# A helical minibinder against an SCP2 domain from Rugosimonospora

An arginine stands on a loop near the C-terminus of the target, an SCP2 domain-containing protein from Rugosimonospora, offering a positive charge beside a stretch of largely nonpolar helices. An 87-residue minibinder lies across this site. All structures and effects described here come from computational prediction, not measurement.

Target sequence: MPDPTVELFDRLARRGHDPFLEQVRGTVRFDLATDAEILYWSVTIDRGNVRVSRDEGDADCIVHTTKARFDRVATGSANAMAMLLRAEMIVHGDVQLLVMLERLLPGPPGARGPQLALGLR

Starting binder sequence: MLEELLDELISVFDDDDSFNAFATEFVKKMQKLVRNGEVDEEGFEIAEDIYDIINYKIAYRNTKDEEDKEEFLRLIEERIEIIRRRQ

This is the structural model for those sequences.
Amino acid sequence: MPDPTVELFDRLARRGHDPFLEQVRGTVRFDLATDAEILYWSVTIDRGNVRVSRDEGDADCIVHTTKARFDRVATGSANAMAMLLRAEMIVHGDVQLLVMLERLLPGPPGARGPQLALGLR
Amino acid sequence: MLEELLDELISVFDDDDSFNAFATEFVKKMQKLVRNGEVDEEGFEIAEDIYDIINYKIAYRNTKDEEDKEEFLRLIEERIEIIRRRQ
Repeated sequence: MPDPTVELFDRLARRGHDPFLEQVRGTVRFDLATDAEILYWSVTIDRGNVRVSRDEGDADCIVHTTKARFDRVATGSANAMAMLLRAEMIVHGDVQLLVMLERLLPGPPGARGPQLALGLR
Repeated sequence: MLEELLDELISVFDDDDSFNAFATEFVKKMQKLVRNGEVDEEGFEIAEDIYDIINYKIAYRNTKDEEDKEEFLRLIEERIEIIRRRQ
């Protein structure tokens, strides 16, 4: 069975340039806890260009959650922002980066992010 | 109670540093209240509406498209109205 988290980050890596993100610069790192280890995924945005790496490097925004919880985000079963407010995901640093990145994440019908509010499905 | 946070949010809209600090503290405050069991479902709905305003303001600042900027302002106004009607 494919790993939905791996599939999500592979899709982000293939996106290349996104015009909505042209004024955005920074790195969001996702720290995904499993029973055995913490998995790291970094998404770097530089003037609309999106890159993904597996390094535990410095980041402007760090998101802590479990792999199981993040799989729900990756499949579109849960909305990342709603999980944040419910303390299912903990954020440190530049929350604005996560808000802008959220447009690249899948979500269930009725998701509330600014990109989804504009109907950019 | 949460309307006071809305008034504070509006008061810092025009100063980027104050807005950024408010946005960060709001998330931290909400997560603390949730961990303490102090938020009911109505509270979550209001908090999500306040967070929508924060997100629309951030998107407004970071978007080049003028039509999108105008729509974000409309969405902000709509959310303020929704919150005030719940009171």

Every substitution is in the binder. Each design is made from, and compared with, the baseline, meaning the best design so far.

## The target's Arg112 loop and Leu84 backbone

With p.Asp49Glu, predicted affinity stays at the baseline level. Asp49, on binder helix 3, forms a salt bridge with target Arg112, whereas the longer glutamate only grazes it. The bridge seems dispensable, perhaps because binder Glu48 and Asp52 also pair with that arginine.

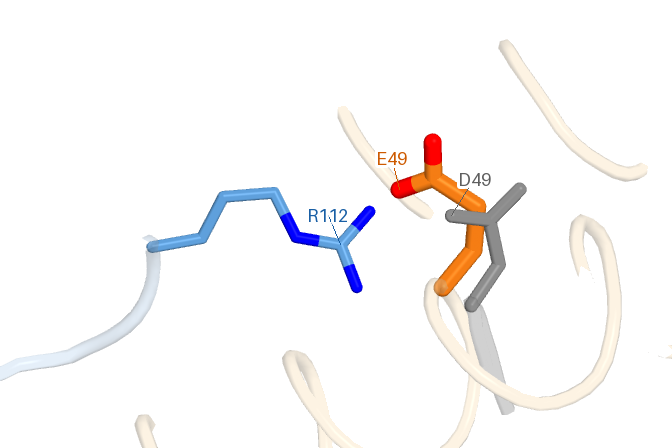
Close-up of p.Asp49Glu beside target Arg112, with the old side chain gray, the new one orange and target residues blue. Here and below, any dashes link polar atoms that lie close in one sampled model; the text counts only contacts that most of the models share.

For p.Gln31Gly, the prediction is a steep decline in affinity. Gln31, on binder helix 2, hydrogen-bonds to the backbone of target Leu84 and Met89 and rests against Ala87. Glycine has no side chain to do this and can destabilize a helix; the binder can no longer be placed with confidence.

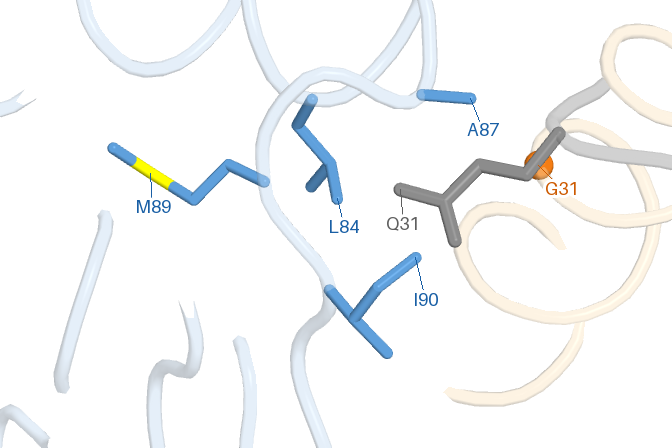
Position 31 in p.Gln31Gly, with target Leu84, Ala87, Met89 and Ile90.

## The rim at target Glu22 and Leu118

Carrying p.Lys64His, the binder is essentially unchanged in predicted binding. Lys64, in a binder loop, pairs with target Glu22 and touches Gln23. Histidine gives up the salt bridge but hydrogen-bonds to Gln23, possibly an even trade.

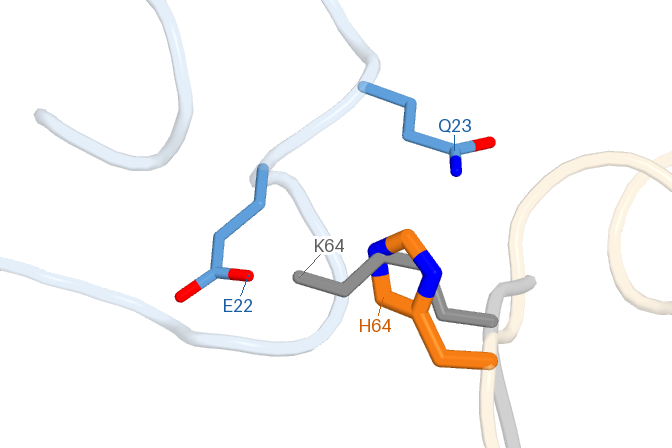
The p.Lys64His substitution beside target Glu22 and Gln23.

After p.Glu71Gln, the modelled interface is plausibly as stable as before. Both side chains lie against target Leu118 from binder helix 4, suggesting that this contact depends on their shared shape more than on charge.

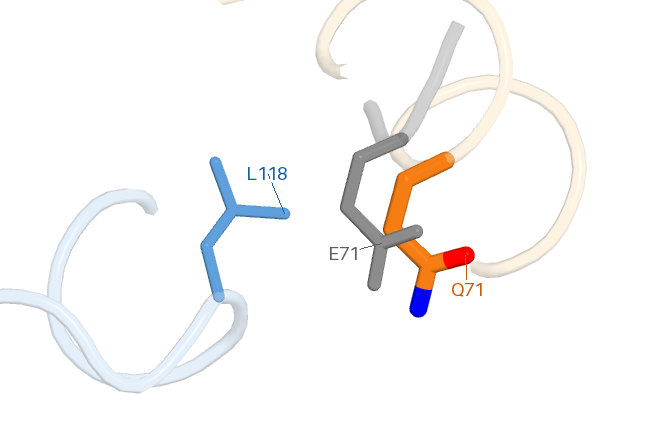
The p.Glu71Gln substitution next to target Leu118.

With p.Lys64Glu, the baseline's predicted affinity is retained. Reversing the charge removes the contacts with target Glu22 and Gln23 and leaves no lasting replacement. Taken with the histidine result, this suggests that the loop position contributes little. The starting design remains the baseline.

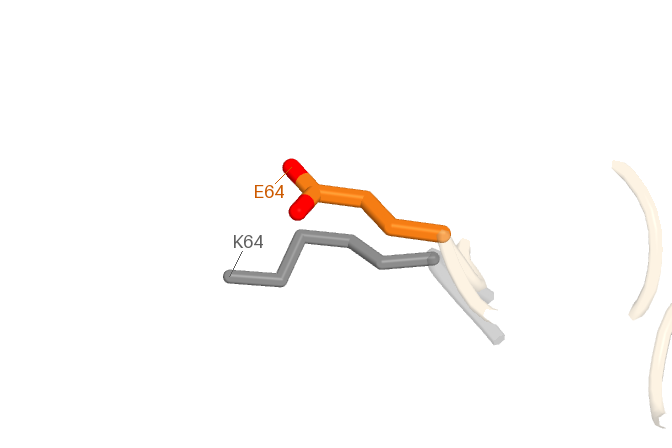
The p.Lys64Glu substitution, with the old binder laid onto the new pose and no target residue near enough to draw.

## Aromatic contacts from target Met81 to Leu118

For p.Phe44Glu + p.Asp68Trp, computed affinity declines. In the baseline, binder Phe44 lies against target Arg86, and binder Asp68 against target Leu118. The variant has no reliable pose. Losing the ring on helix 3 or adding bulk on helix 4 could each be responsible.

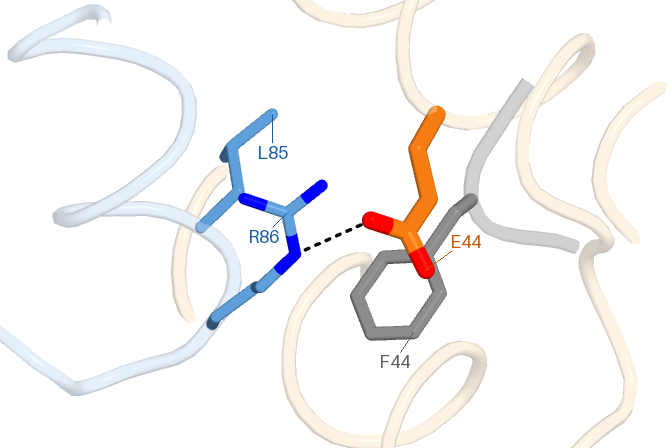
The p.Phe44Glu substitution with target Leu85 and Arg86.

Carrying p.Glu41Met + p.Tyr51Arg, the binder is severely impaired in predicted binding. On helix 3, Glu41 pairs with target Arg86, while Tyr51 covers target Met81 and Leu85. No dependable pose emerges. Arginine probably suits that nonpolar patch poorly, but this design cannot separate the two substitutions.

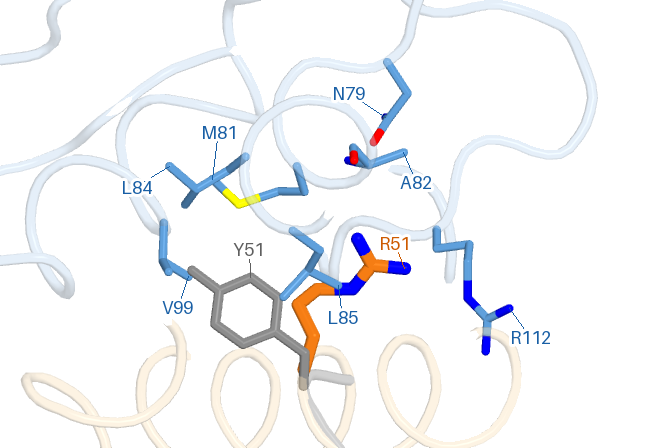
The p.Tyr51Arg substitution, laid onto the earlier pose, with target residues including Met81, Leu85, Val99 and Arg112.

After p.Gln31Met + p.Phe72Trp, the modelled interface is plausibly far less stable. Methionine lacks the amide with which Gln31 bonds to the target backbone, and tryptophan enlarges the ring that binder Phe72 sets against target Pro114 and Leu118. Either could matter, and the pose is too uncertain to say which.

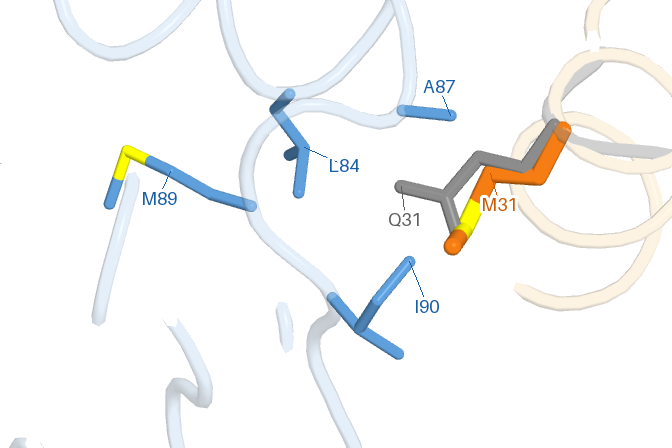
The p.Gln31Met substitution, laid onto the earlier pose, with target Leu84, Ala87, Met89 and Ile90.

## The target's Pro114 patch and Met89 loop

With p.Phe72Tyr, predicted affinity improves greatly, and this design becomes the baseline. Tyrosine keeps the helix 4 ring against target Pro114 and Leu118. Elsewhere, binder Thr24 gains packing and a backbone hydrogen bond with target Val95, and binder Asn20 settles against target Gln96. The binder may sit better overall, though the contacts do not explain how the added hydroxyl achieves this.

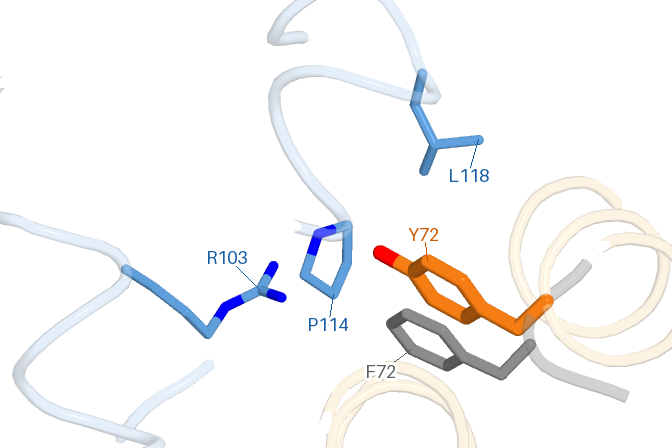
The p.Phe72Tyr substitution with target Arg103, Pro114 and Leu118.

For p.Tyr56Lys, the prediction is a drop in affinity. Tyr56, on binder helix 3, lies against target Pro114, a typical pairing of aromatic and proline rings. Lysine finds no stable partner, and distant contacts disappear, including the new Thr24 hydrogen bond. The ring may therefore help steady the whole binder.

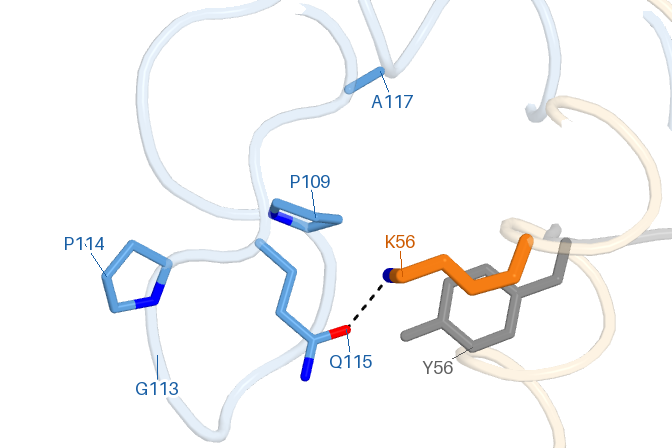
The p.Tyr56Lys substitution with target Pro109, Gly113, Pro114, Gln115 and Ala117.

Carrying p.Gln31Asp, the binder is heavily impaired in predicted binding. Gln31 bonds to the backbone of target Leu84 and Met89 and now touches Ile90 as well as Ala87. Aspartate is shorter, cannot donate a side-chain hydrogen bond and yields no trustworthy pose. Together with glycine, it points to a need for glutamine's reach and amide.

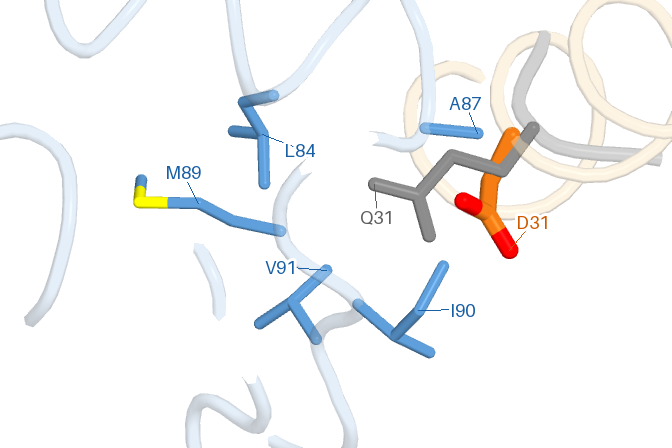
The p.Gln31Asp substitution, laid onto the earlier pose, with target Leu84, Ala87, Met89, Ile90 and Val91.

## Along the target from Leu85 to Gln96

After p.Val34Ser + p.Arg61Gln, the modelled interface is plausibly more stable, and both substitutions are carried forward. On binder helix 2, Val34 touches target Arg86 and Ala87; serine keeps the Arg86 contact and adds a hydrogen bond to the Leu85 backbone. On helix 3, Arg61 hydrogen-bonds to target Gln96, which glutamine scarcely reaches. The new backbone bond is an appealing explanation, but neither substitution is tested alone.

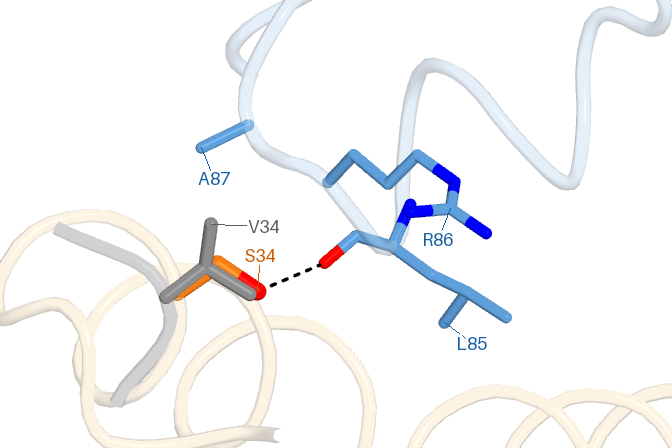
The p.Val34Ser substitution with target Leu85, Arg86 and Ala87.

With p.Asn20Arg, predicted affinity rises over the baseline, and the arginine is kept. Asn20, on binder helix 2, by now only brushes target Gln96. Arginine lies along it and forms a salt bridge with target Asp94, while binder Thr24 gains a bond to the target's Gly93 backbone. Length and complementary charge probably both help.

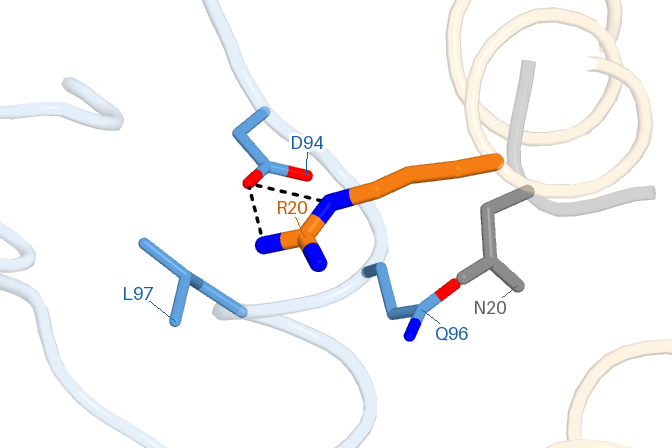
The p.Asn20Arg substitution with target Asp94, Gln96 and Leu97.

## The target's C-terminus and Val95 backbone

For p.Asp68Ala, no real departure from baseline affinity is predicted. Binder Asp68 touches target Leu118 and pairs with the terminal Arg121, and alanine does neither. A salt bridge to a chain end, which is often mobile, may be worth little.

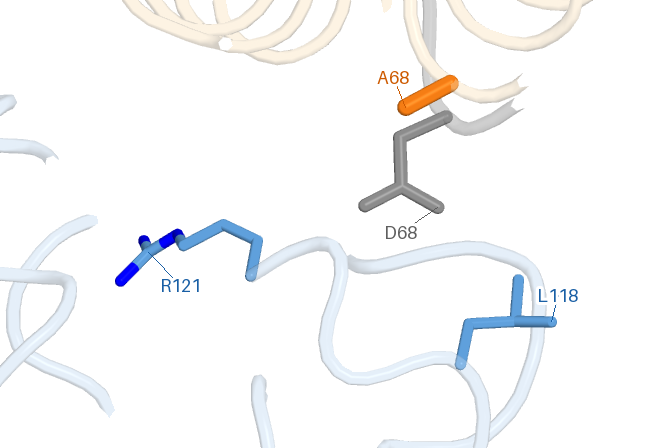
The p.Asp68Ala substitution with target Leu118 and Arg121.

Carrying p.Thr24Asn, the binder is impaired in predicted binding. Thr24, on helix 2, hydrogen-bonds to the backbone of target Gly93 and Val95. Asparagine keeps its bond and packing with Val95 but loses Gly93, and binder Arg35 leaves target Ala87. Threonine's compact hydroxyl seems to fit this backbone better.

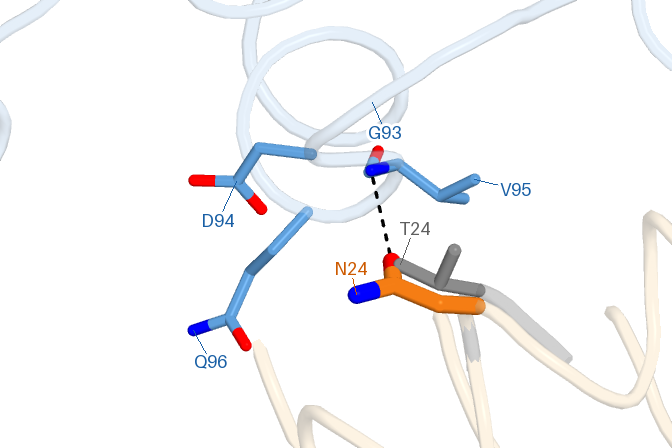
The p.Thr24Asn substitution with target Gly93, Asp94, Val95 and Gln96.

## The helix 3 face and the binder's tail

After p.Asn55Ser, the modelled interface is plausibly about as stable as the baseline's. Binder Asn55 sits against target Val99 and Pro114, whereas serine makes only a glancing contact with Val99. Binder Asp52 also loses target Arg112, so these contacts appear to have some slack.

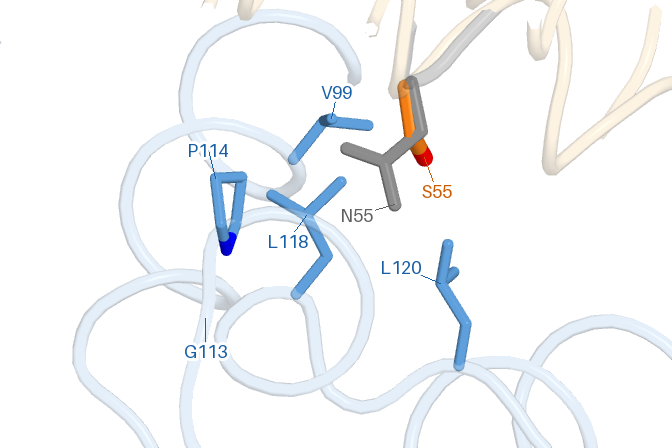
The p.Asn55Ser substitution with target residues including Val99, Pro114 and Leu118.

With p.Arg86Lys, predicted affinity holds steady. This is the binder's own Arg86, at the end of helix 4. Neither side chain engages the target persistently, consistent with a neutral exchange.

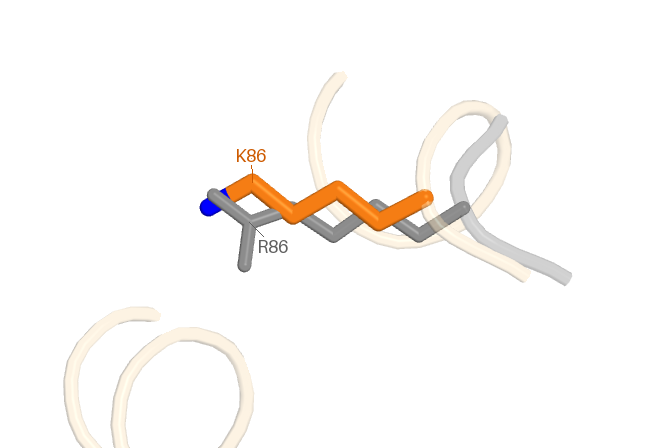
The binder's p.Arg86Lys substitution, with no target residue near enough to draw.

For p.Glu41Lys, computed affinity stays near the baseline. Lysine abandons the salt bridge of binder Glu41 with target Arg86, and binder Glu48 and Asp49 lose theirs with target Arg112. These bridges evidently add little, which makes p.Tyr51Arg the likelier cause of the earlier loss with p.Glu41Met.

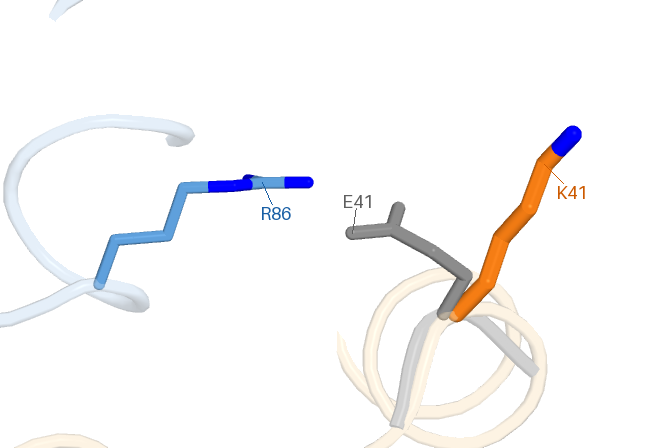
The p.Glu41Lys substitution beside target Arg86.

## What the target asks of a binder

The best design carries p.Asn20Arg + p.Val34Ser + p.Arg61Gln + p.Phe72Tyr. It is predicted to bind far better than the starting design, with a confidently modelled interface.

Final binder sequence: MLEELLDELISVFDDDDSFRAFATEFVKKMQKLSRNGEVDEEGFEIAEDIYDIINYKIAYQNTKDEEDKEEYLRLIEERIEIIRRRQ

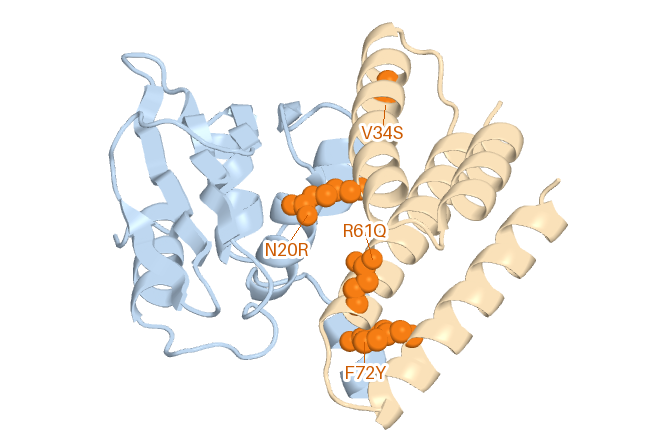
The final complex, with the target pale blue, the binder pale orange and side chains that differ from the start as orange spheres.

On binder helix 2, the predictions favor polar side chains matched to the target's backbone: glutamine at 31 for Leu84, Met89 and Val91, and threonine at 24 for Gly93 and Val95. They also favor arginine at 20, opposite target Asp94. Serine at 34 is supported only together with glutamine at 61.

Against the nonpolar patches, they favor aromatic rings: tyrosines at binder positions 56 and 72 around target Pro114 and, less certainly, Tyr51 over target Met81 and Leu85. Salt bridges from binder positions 41, 49, 64 and 68 appear individually optional, and positions 55 and 71 accept modest changes.

The predictions argue against replacing binder Gln31 or Thr24 and against lysine at 56. Charged residues at 44 or 51 and tryptophan at 68 or 72 also deserve caution, although each is tested only alongside another substitution.